Designing an antibody against a nuclear transport factor 2 family protein

How does an antibody cover oily side chains when charged ones lie right beside them? This site on a nuclear transport factor 2 family protein from Sphingomonadales poses that problem: it is largely helical, and mixes aromatic rings and leucines with lysine and arginines. All structures and binding outcomes described here are computed, not measured.

Target sequence: MTNLTEFAQQWIDDWNSHVLERVLDHYSEDAEFRSPFAEKRTGNGIVKGKAALRNSWGPAFALRPNLKFTLKNCFVGHRTLAIHYSDELGREVIETLVFDENGKATFGSGCYA

Starting antibody Fv: VH: QVQLQESGPGLVKPSETLSLTCSVSGGSISGYYWTWIRQPPGKGLEWVGYIYNNGKTSYNPSLKSRITISVAPSKNHFSLELTSMTAADTAVYYCARVQPGLFEIEIYWGQGTLVTVSS VL: DIVMTQSPVSLPVTPGEPASISCNSSQSLLIKNGLSRLDWYLQKPGQSPKLMIYLAKRRQFGVPDRFSGSGSGTDFTLKISRVEAEDVGVYYCMQNLNGVETFGPGTRVDIK

Predicted structure:
Amino acid sequence: MTNLTEFAQQWIDDWNSHVLERVLDHYSEDAEFRSPFAEKRTGNGIVKGKAALRNSWGPAFALRPNLKFTLKNCFVGHRTLAIHYSDELGREVIETLVFDENGKATFGSGCYA
Amino acid sequence: QVQLQESGPGLVKPSETLSLTCSVSGGSISGYYWTWIRQPPGKGLEWVGYIYNNGKTSYNPSLKSRITISVAPSKNHFSLELTSMTAADTAVYYCARVQPGLFEIEIYWGQGTLVTVSS
Amino acid sequence: DIVMTQSPVSLPVTPGEPASISCNSSQSLLIKNGLSRLDWYLQKPGQSPKLMIYLAKRRQFGVPDRFSGSGSGTDFTLKISRVEAEDVGVYYCMQNLNGVETFGPGTRVDIK
């Protein structure tokens, strides 16, 4: 994991491409993702595994054809990245990612203002 | 928890402007699609329009020149103005808050308010 | 402008039997990822509309699994595998392609 600041912009660009596999390629097969908006689907707001993420995020671009994230800032820790961005609905979000030794995200968490 | 309530006049004279307000309680006004739909008595649903991202709108093309939808975040409400009312505009008007998410869709509806256009 | 049609206009049903409602769009609702921007709503008597199915086939949270959607592009179907008395109401399909929304004319489902 050599340049998490560049990763932050790439992550934003891949979401903005609306190409699901470009986004998923950043995640490990056993990745865990947390969001308060996942609570109804999963019972506890936690999505486990890339296959479950694909099922959840696959419809997202169809539901939000104007989806556009704008990078505002990022903060780098030990194999950890916090991405501050805004979305096309005007929401402010902190996405926290934790990486393995191969540079794949094994953990993600969407935090909202 | 989140509740929406339509308010406004029940009667409007022909050619006048309808002004409806949807008040939001138990939640934020920011970050959602704010939608108006209507239903003439005994007829089907008709989409009027929505507003999102603090000012971006989309309106029903058949009504577009007469519609203004706006948000008042400080008052926690959004509004519909429909100009040049005719008898064809008599309907129950519903407001809704819509959140198309990465995981689910959330929709909260108002209960609807009848607006009658009469001479 | 996209024109939506539905059939039948009225569908009398017997509880426990299957029901099927058709919806047609004058233009394809298909988008690049193979999904179709078609939703189904139920309006029960005296109530606000309720989203049942989105993207043609995905069941909204809280909707019983006896409801299913199928179809792609221009032709869509809502099925109820075993109708219950609580399923009475008017079913509307709705297209939401390109930021403009259009409801179909509705199909009234009643117990016969």

The prefixes H: and L: mark the antibody's heavy and light chains, and residues without a prefix belong to the target. Numbering is sequential along each chain. Each candidate is built from, and compared with, the template, meaning the best design so far.

1. Q: Tell me what H:Glu104Thr does to predicted affinity for the target. A: Lowers it. In the template, H:Glu104 of CDR-H3 rests against Lys40. Threonine is shorter and uncharged, so it may forfeit both reach and attraction to the lysine, although the candidate cannot be placed reliably enough to show this. The starting design remains the template.

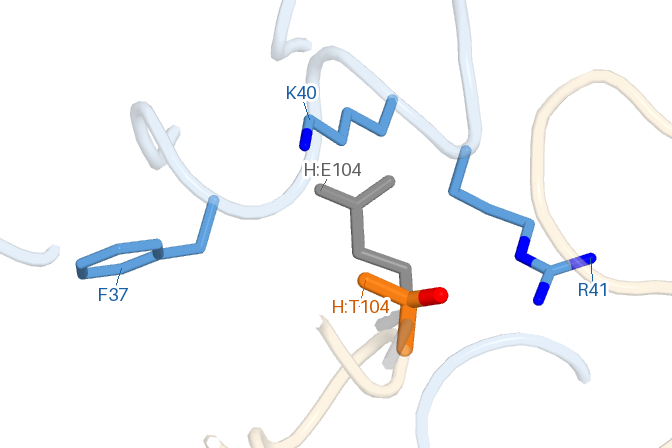
H:Glu104Thr is shown near Phe37, Lys40 and Arg41, with the old side chain gray, the new one orange and target residues blue. Throughout, dashed lines are the polar contacts of just the one model drawn; some don't hold up in repeat predictions, and the text doesn't count them.

2. Q: Consider H:Pro100Glu/H:Ile105Met/L:Phe61Asp. Does it raise, lower, or preserve predicted binding? A: Lowers it sharply. In CDR-H3, H:Pro100 lies against Leu63 and Arg64, and H:Ile105 against Leu63; in CDR-L2, L:Phe61 meets Lys40. Carboxylates in place of nonpolar rings may be costly to bury, even near basic residues. However, the new binding geometry is uncertain, and no single change can be blamed. The template stands.

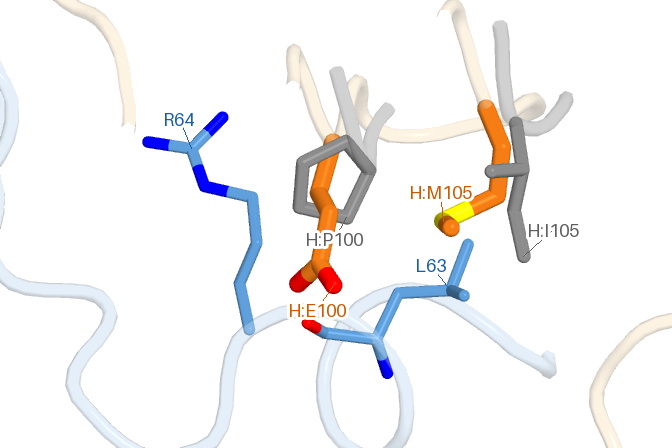
H:Pro100Glu and H:Ile105Met appear beside Leu63 and Arg64.

3. Q: Tighter or looser modelled binding after H:Gln99Trp? A: Tighter. This CDR-H3 position touches Phe37 and Arg91 both before and after. Since the partners are the same, the gain probably comes from how they are met: a broad indole suits both an aromatic ring and the flat face of an arginine. This candidate becomes the template.

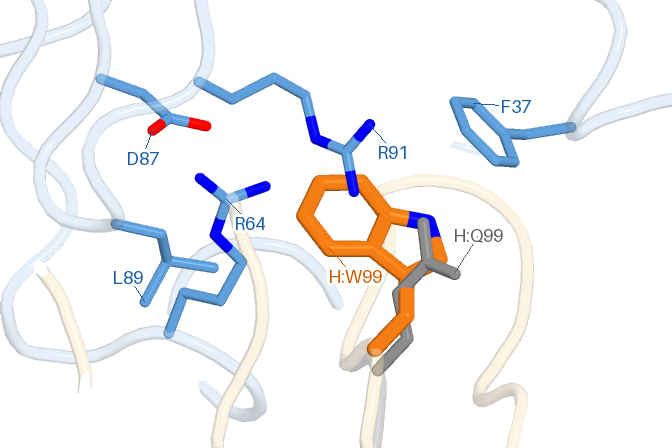
H:Gln99Trp is drawn among Phe37, Arg64, Leu89 and Arg91.

4. Q: Does H:Asn53Tyr strengthen or weaken the modelled complex? A: Weakens it greatly. H:Asn53 of CDR-H2 hydrogen-bonds to the Glu88 backbone and nestles against Glu88 and Leu89. A bulky phenol probably cannot reproduce that close polar fit, though no dependable arrangement emerges for the candidate. The template keeps asparagine.

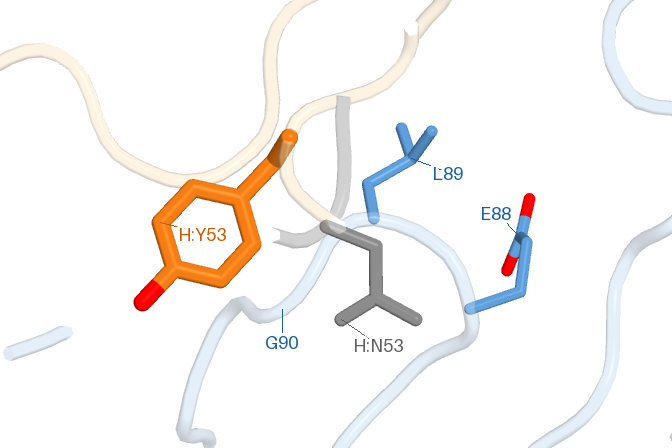
H:Asn53Tyr is shown with Glu88, Leu89 and Gly90.

5. Q: In what direction, if any, would H:Tyr33Trp/H:Trp99Asp/L:Tyr54Val move predicted binding? A: Downward. H:Tyr33 of CDR-H1 touches Leu89, whereas tryptophan there finds no lasting partner. H:Asp99 keeps Phe37 and forms a salt bridge with Arg91. In the framework, L:Val54 retains Leu63 but loses the tyrosine's hydrogen bond to Arg41. Elsewhere, H:Glu104 trades Lys40 for a salt bridge with Arg41, and hydrogen bonds from H:Gly31 and L:Arg37 disappear. The new charge pairs apparently fail to repay these losses, and the template stays.

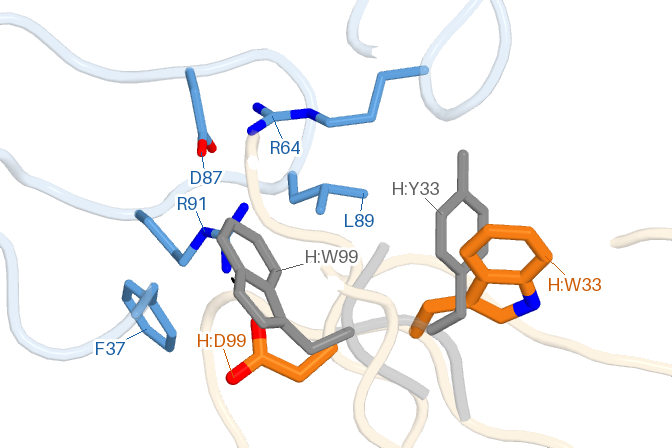
H:Trp99Asp and H:Tyr33Trp appear with Phe37, Leu89 and Arg91.

6. Q: Tell me what L:Arg58Thr/L:Phe61Tyr does to computed affinity. A: Lowers it. In CDR-L2, threonine removes a positive charge close to Arg41, but also gives up the contact L:Arg58 makes with Pro59. L:Tyr61 stays against Lys40 and adds a hydrogen bond to its backbone, while the H:Gly31 backbone loses its bond to Arg91. The losses may outweigh the polar gains, but neither change is tested alone. Neither is kept.

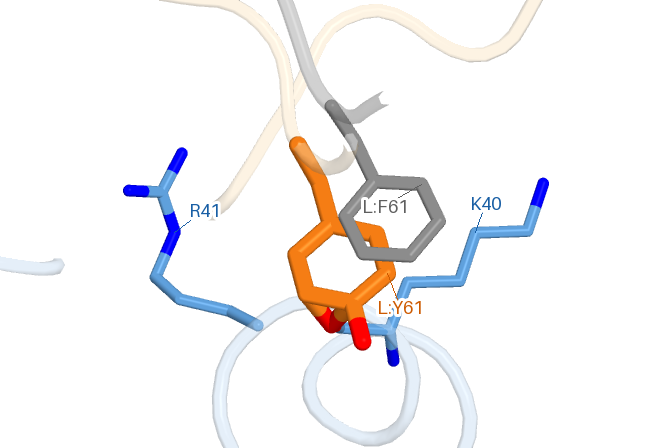
L:Phe61Tyr is drawn beside Lys40 and Arg41.

7. Q: Consider H:Leu102Lys. Does it raise, lower, or preserve expected binding? A: Lowers it. H:Leu102 of CDR-H3 sits against Trp15 and Ala60. Lysine reaches Trp15, Trp57 and Phe69 and forms a salt bridge with Glu95, while the bond between H:Gly31 and Arg91 is lost. Stripping water from a charge among aromatic rings probably costs more than the salt bridge returns. The template retains leucine.

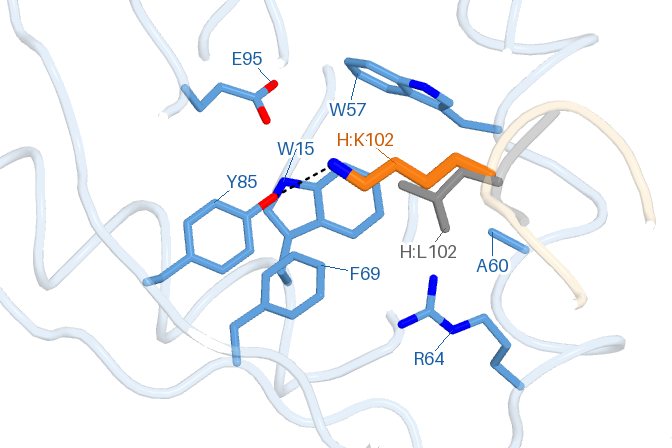
H:Leu102Lys is shown among Trp15, Trp57, Ala60, Phe69 and Glu95.

8. Q: Tighter or looser predicted binding after H:Tyr32Arg? A: Much looser. H:Tyr32 of CDR-H1 leans on Arg91. Replacing its ring with another arginine plausibly turns a favorable contact into repulsion, although the candidate's placement is too uncertain to confirm it. The template is unchanged.

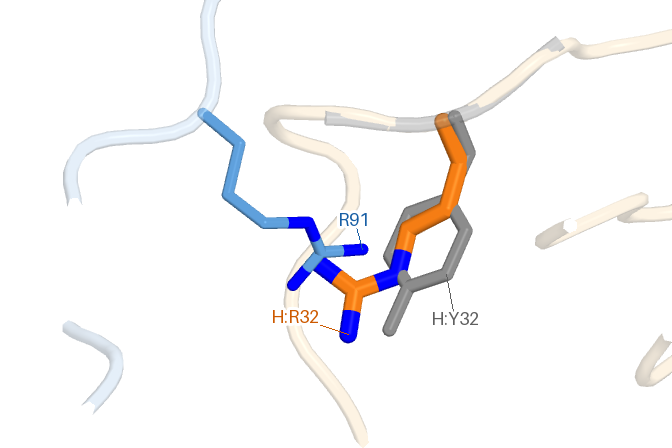
H:Tyr32Arg is overlaid on the template's pose, next to Arg91.

9. Q: Does H:Gly31Asp/H:Leu102Gln strengthen or weaken the computed complex? A: Weakens it greatly. In the template, the backbone of H:Gly31 in CDR-H1 hydrogen-bonds to Arg91, and H:Leu102 meets Trp15 and Ala60. Aspartate restricts a flexible backbone, and glutamine brings an amide into oily surroundings. Either could hurt, and there is no trustworthy structure to separate them. Both are dropped.

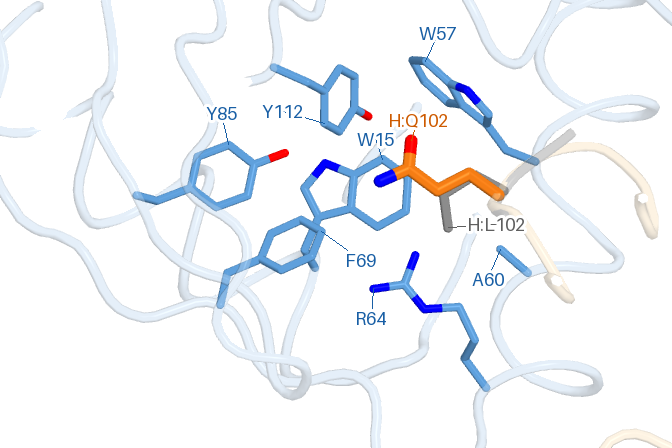
H:Leu102Gln appears with Trp15, Trp57, Ala60 and Phe69.

10. Q: In what direction, if any, would H:Gly31Asp alone move predicted binding? A: Downward. Aspartate touches Arg91 and hydrogen-bonds to its backbone, replacing the bond made by glycine's own backbone. These contacts do not readily explain the decline. It is smaller than in candidate 9, suggesting that H:Leu102Gln does additional harm there. The template keeps glycine.

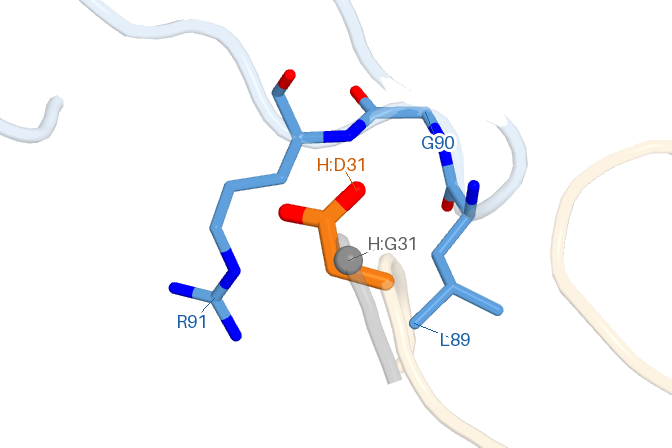
H:Gly31Asp is drawn near Leu89, Gly90 and Arg91.

11. Q: Tell me what H:Pro100Lys/L:Leu35Met does to modelled affinity. A: Raises it. H:Lys100 keeps the Arg64 contact, and its backbone gains a hydrogen bond to Arg91. L:Met35 of CDR-L1 covers Pro59 and Ala62, as leucine does. Nearby, H:Trp99 reaches Tyr112, and H:Leu102 gains Trp57 and a backbone-to-backbone hydrogen bond with Ala60; H:Phe103 lets go of Phe37, and H:Glu104 of Lys40. Removing proline's constraint may let CDR-H3 settle differently, but the credit belongs to the pair. Both changes enter the template.

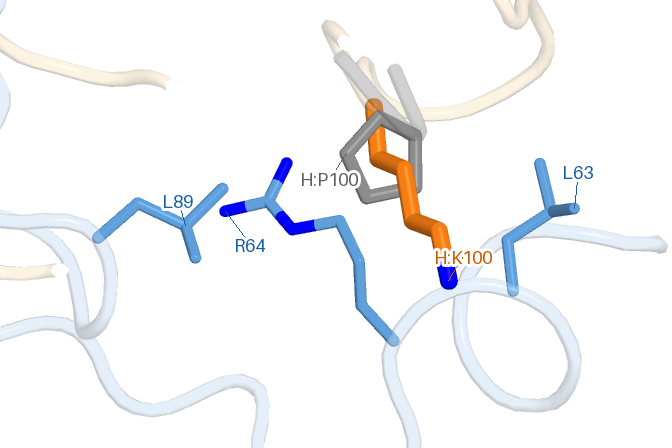
H:Pro100Lys is shown with Leu63, Arg64 and Leu89.

12. Q: Consider H:Gly31Ala/H:Phe103Leu/L:Arg58Asn. Does it raise, lower, or preserve predicted binding? A: Lowers it. H:Ala31 meets Arg91, which glycine now only grazes. H:Leu103 of CDR-H3 keeps Ala38, Ser56 and Trp57, adds Phe33, and engages Arg41 through a backbone hydrogen bond. L:Asn58 scarcely reaches Pro59. Meanwhile H:Leu102 gains Phe69 but loses Trp57 and Ala60, hydrogen bond included. That disturbance or the thinner cover on Pro59 could be responsible. The template holds.

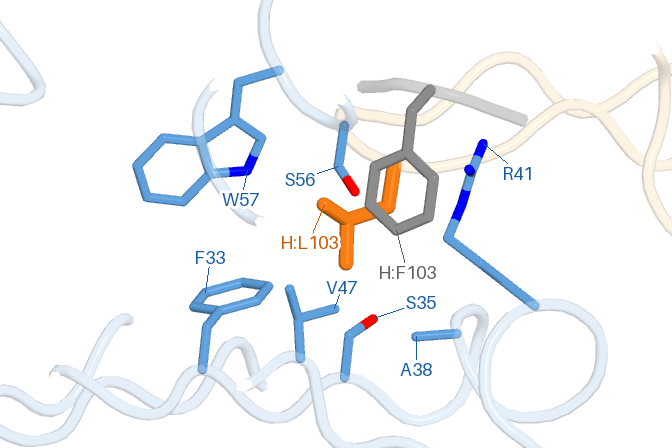
H:Phe103Leu appears among Phe33, Ala38, Arg41, Ser56 and Trp57.

13. Q: Tighter or looser computed binding after H:Phe103Tyr/H:Ile105Lys? A: Far looser. H:Tyr103 keeps Ser56 and Trp57 but exchanges Ala38 and Arg41 for Phe37. H:Lys105 only brushes Leu63, on which isoleucine rests, while H:Glu106 gains contact with Lys40. Both changes add polarity against largely nonpolar surface, a likely cost that cannot be divided between them. Neither is carried forward.

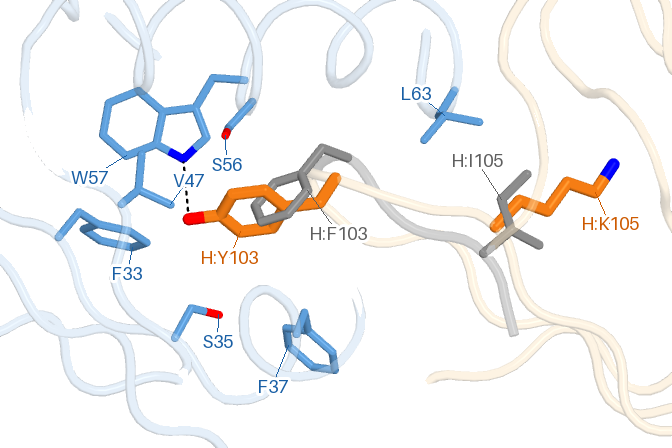
H:Phe103Tyr and H:Ile105Lys are drawn with Phe37, Ser56, Trp57 and Leu63.

14. Q: Does H:Leu102Met/L:Arg37Leu/L:Arg58Tyr strengthen or weaken the predicted complex? A: Strengthens it. H:Met102 keeps Trp15 and Ala60 and extends to Leu67 and Phe69, giving up Trp57 and the backbone bond to Ala60. L:Tyr58 retains Pro59, adds Asn55 and removes the like charge near Arg41. L:Leu37 of CDR-L1 merely skims Ala62, losing arginine's Pro65 contact and hydrogen bonds to the Ala62 and Leu63 backbones. Leu89 passes from H:Tyr33, H:Tyr52 and H:Asn53 to H:Trp99, while H:Phe103 regains Phe37 and H:Glu104 regains Lys40. Better nonpolar fit and less repulsion plausibly outweigh the lost bonds, though no change is isolated. All three are kept.

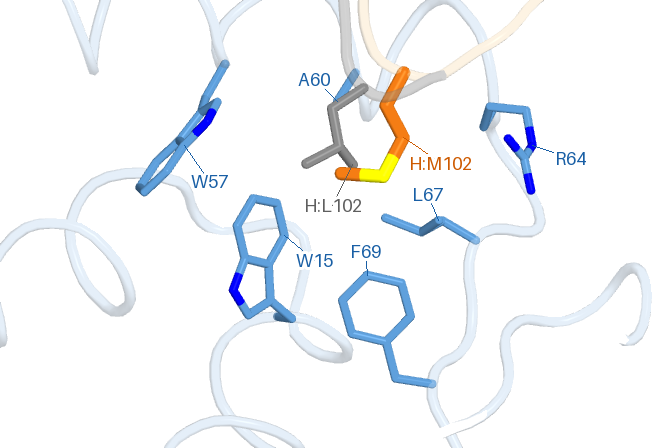
H:Leu102Met is shown among Trp15, Ala60, Leu67 and Phe69.

Candidate 14 is the best design overall, with a confidently modelled interface and far better predicted binding than the start. It carries H:Gln99Trp/H:Pro100Lys/H:Leu102Met/L:Leu35Met/L:Arg37Leu/L:Arg58Tyr.

Final sequence: VH: QVQLQESGPGLVKPSETLSLTCSVSGGSISGYYWTWIRQPPGKGLEWVGYIYNNGKTSYNPSLKSRITISVAPSKNHFSLELTSMTAADTAVYYCARVWKGMFEIEIYWGQGTLVTVSS VL: DIVMTQSPVSLPVTPGEPASISCNSSQSLLIKNGMSLLDWYLQKPGQSPKLMIYLAKYRQFGVPDRFSGSGSGTDFTLKISRVEAEDVGVYYCMQNLNGVETFGPGTRVDIK

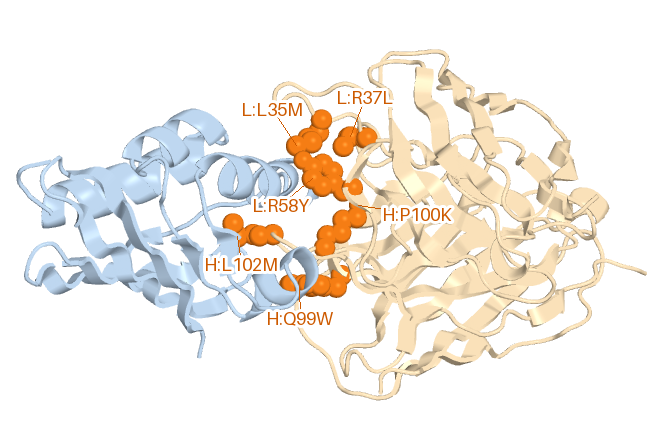
The whole final complex shows the target in pale blue and the antibody in pale orange, with side chains that differ from the start as orange spheres.

The predictions favor an interface carried by nonpolar side chains in CDR-H3: a broad aromatic at H:99 against Leu89 and Arg91, a flexible hydrophobic chain at H:102 among Trp15, Leu67 and Phe69, phenylalanine at H:103 against Phe33, Phe37 and Trp57, and isoleucine at H:105 on Leu63. Acidic residues at H:104 and H:106 suit Lys40. The light chain covers the helix from Asn55 to Leu63 with L:Ile31, L:Met35, L:Tyr54, L:Leu55 and L:Tyr58. Among the retained changes, only H:Gln99Trp is supported on its own; the others, including lysine at H:100, are favored in combination.

The predictions disfavor charged or polar groups at H:102, arginine at H:32, tyrosine at H:53, aspartate at H:31, threonine at H:104, and added polarity at H:103 and H:105 together. On this target, a new salt bridge or hydrogen bond is not expected to help if it sacrifices a good nonpolar fit.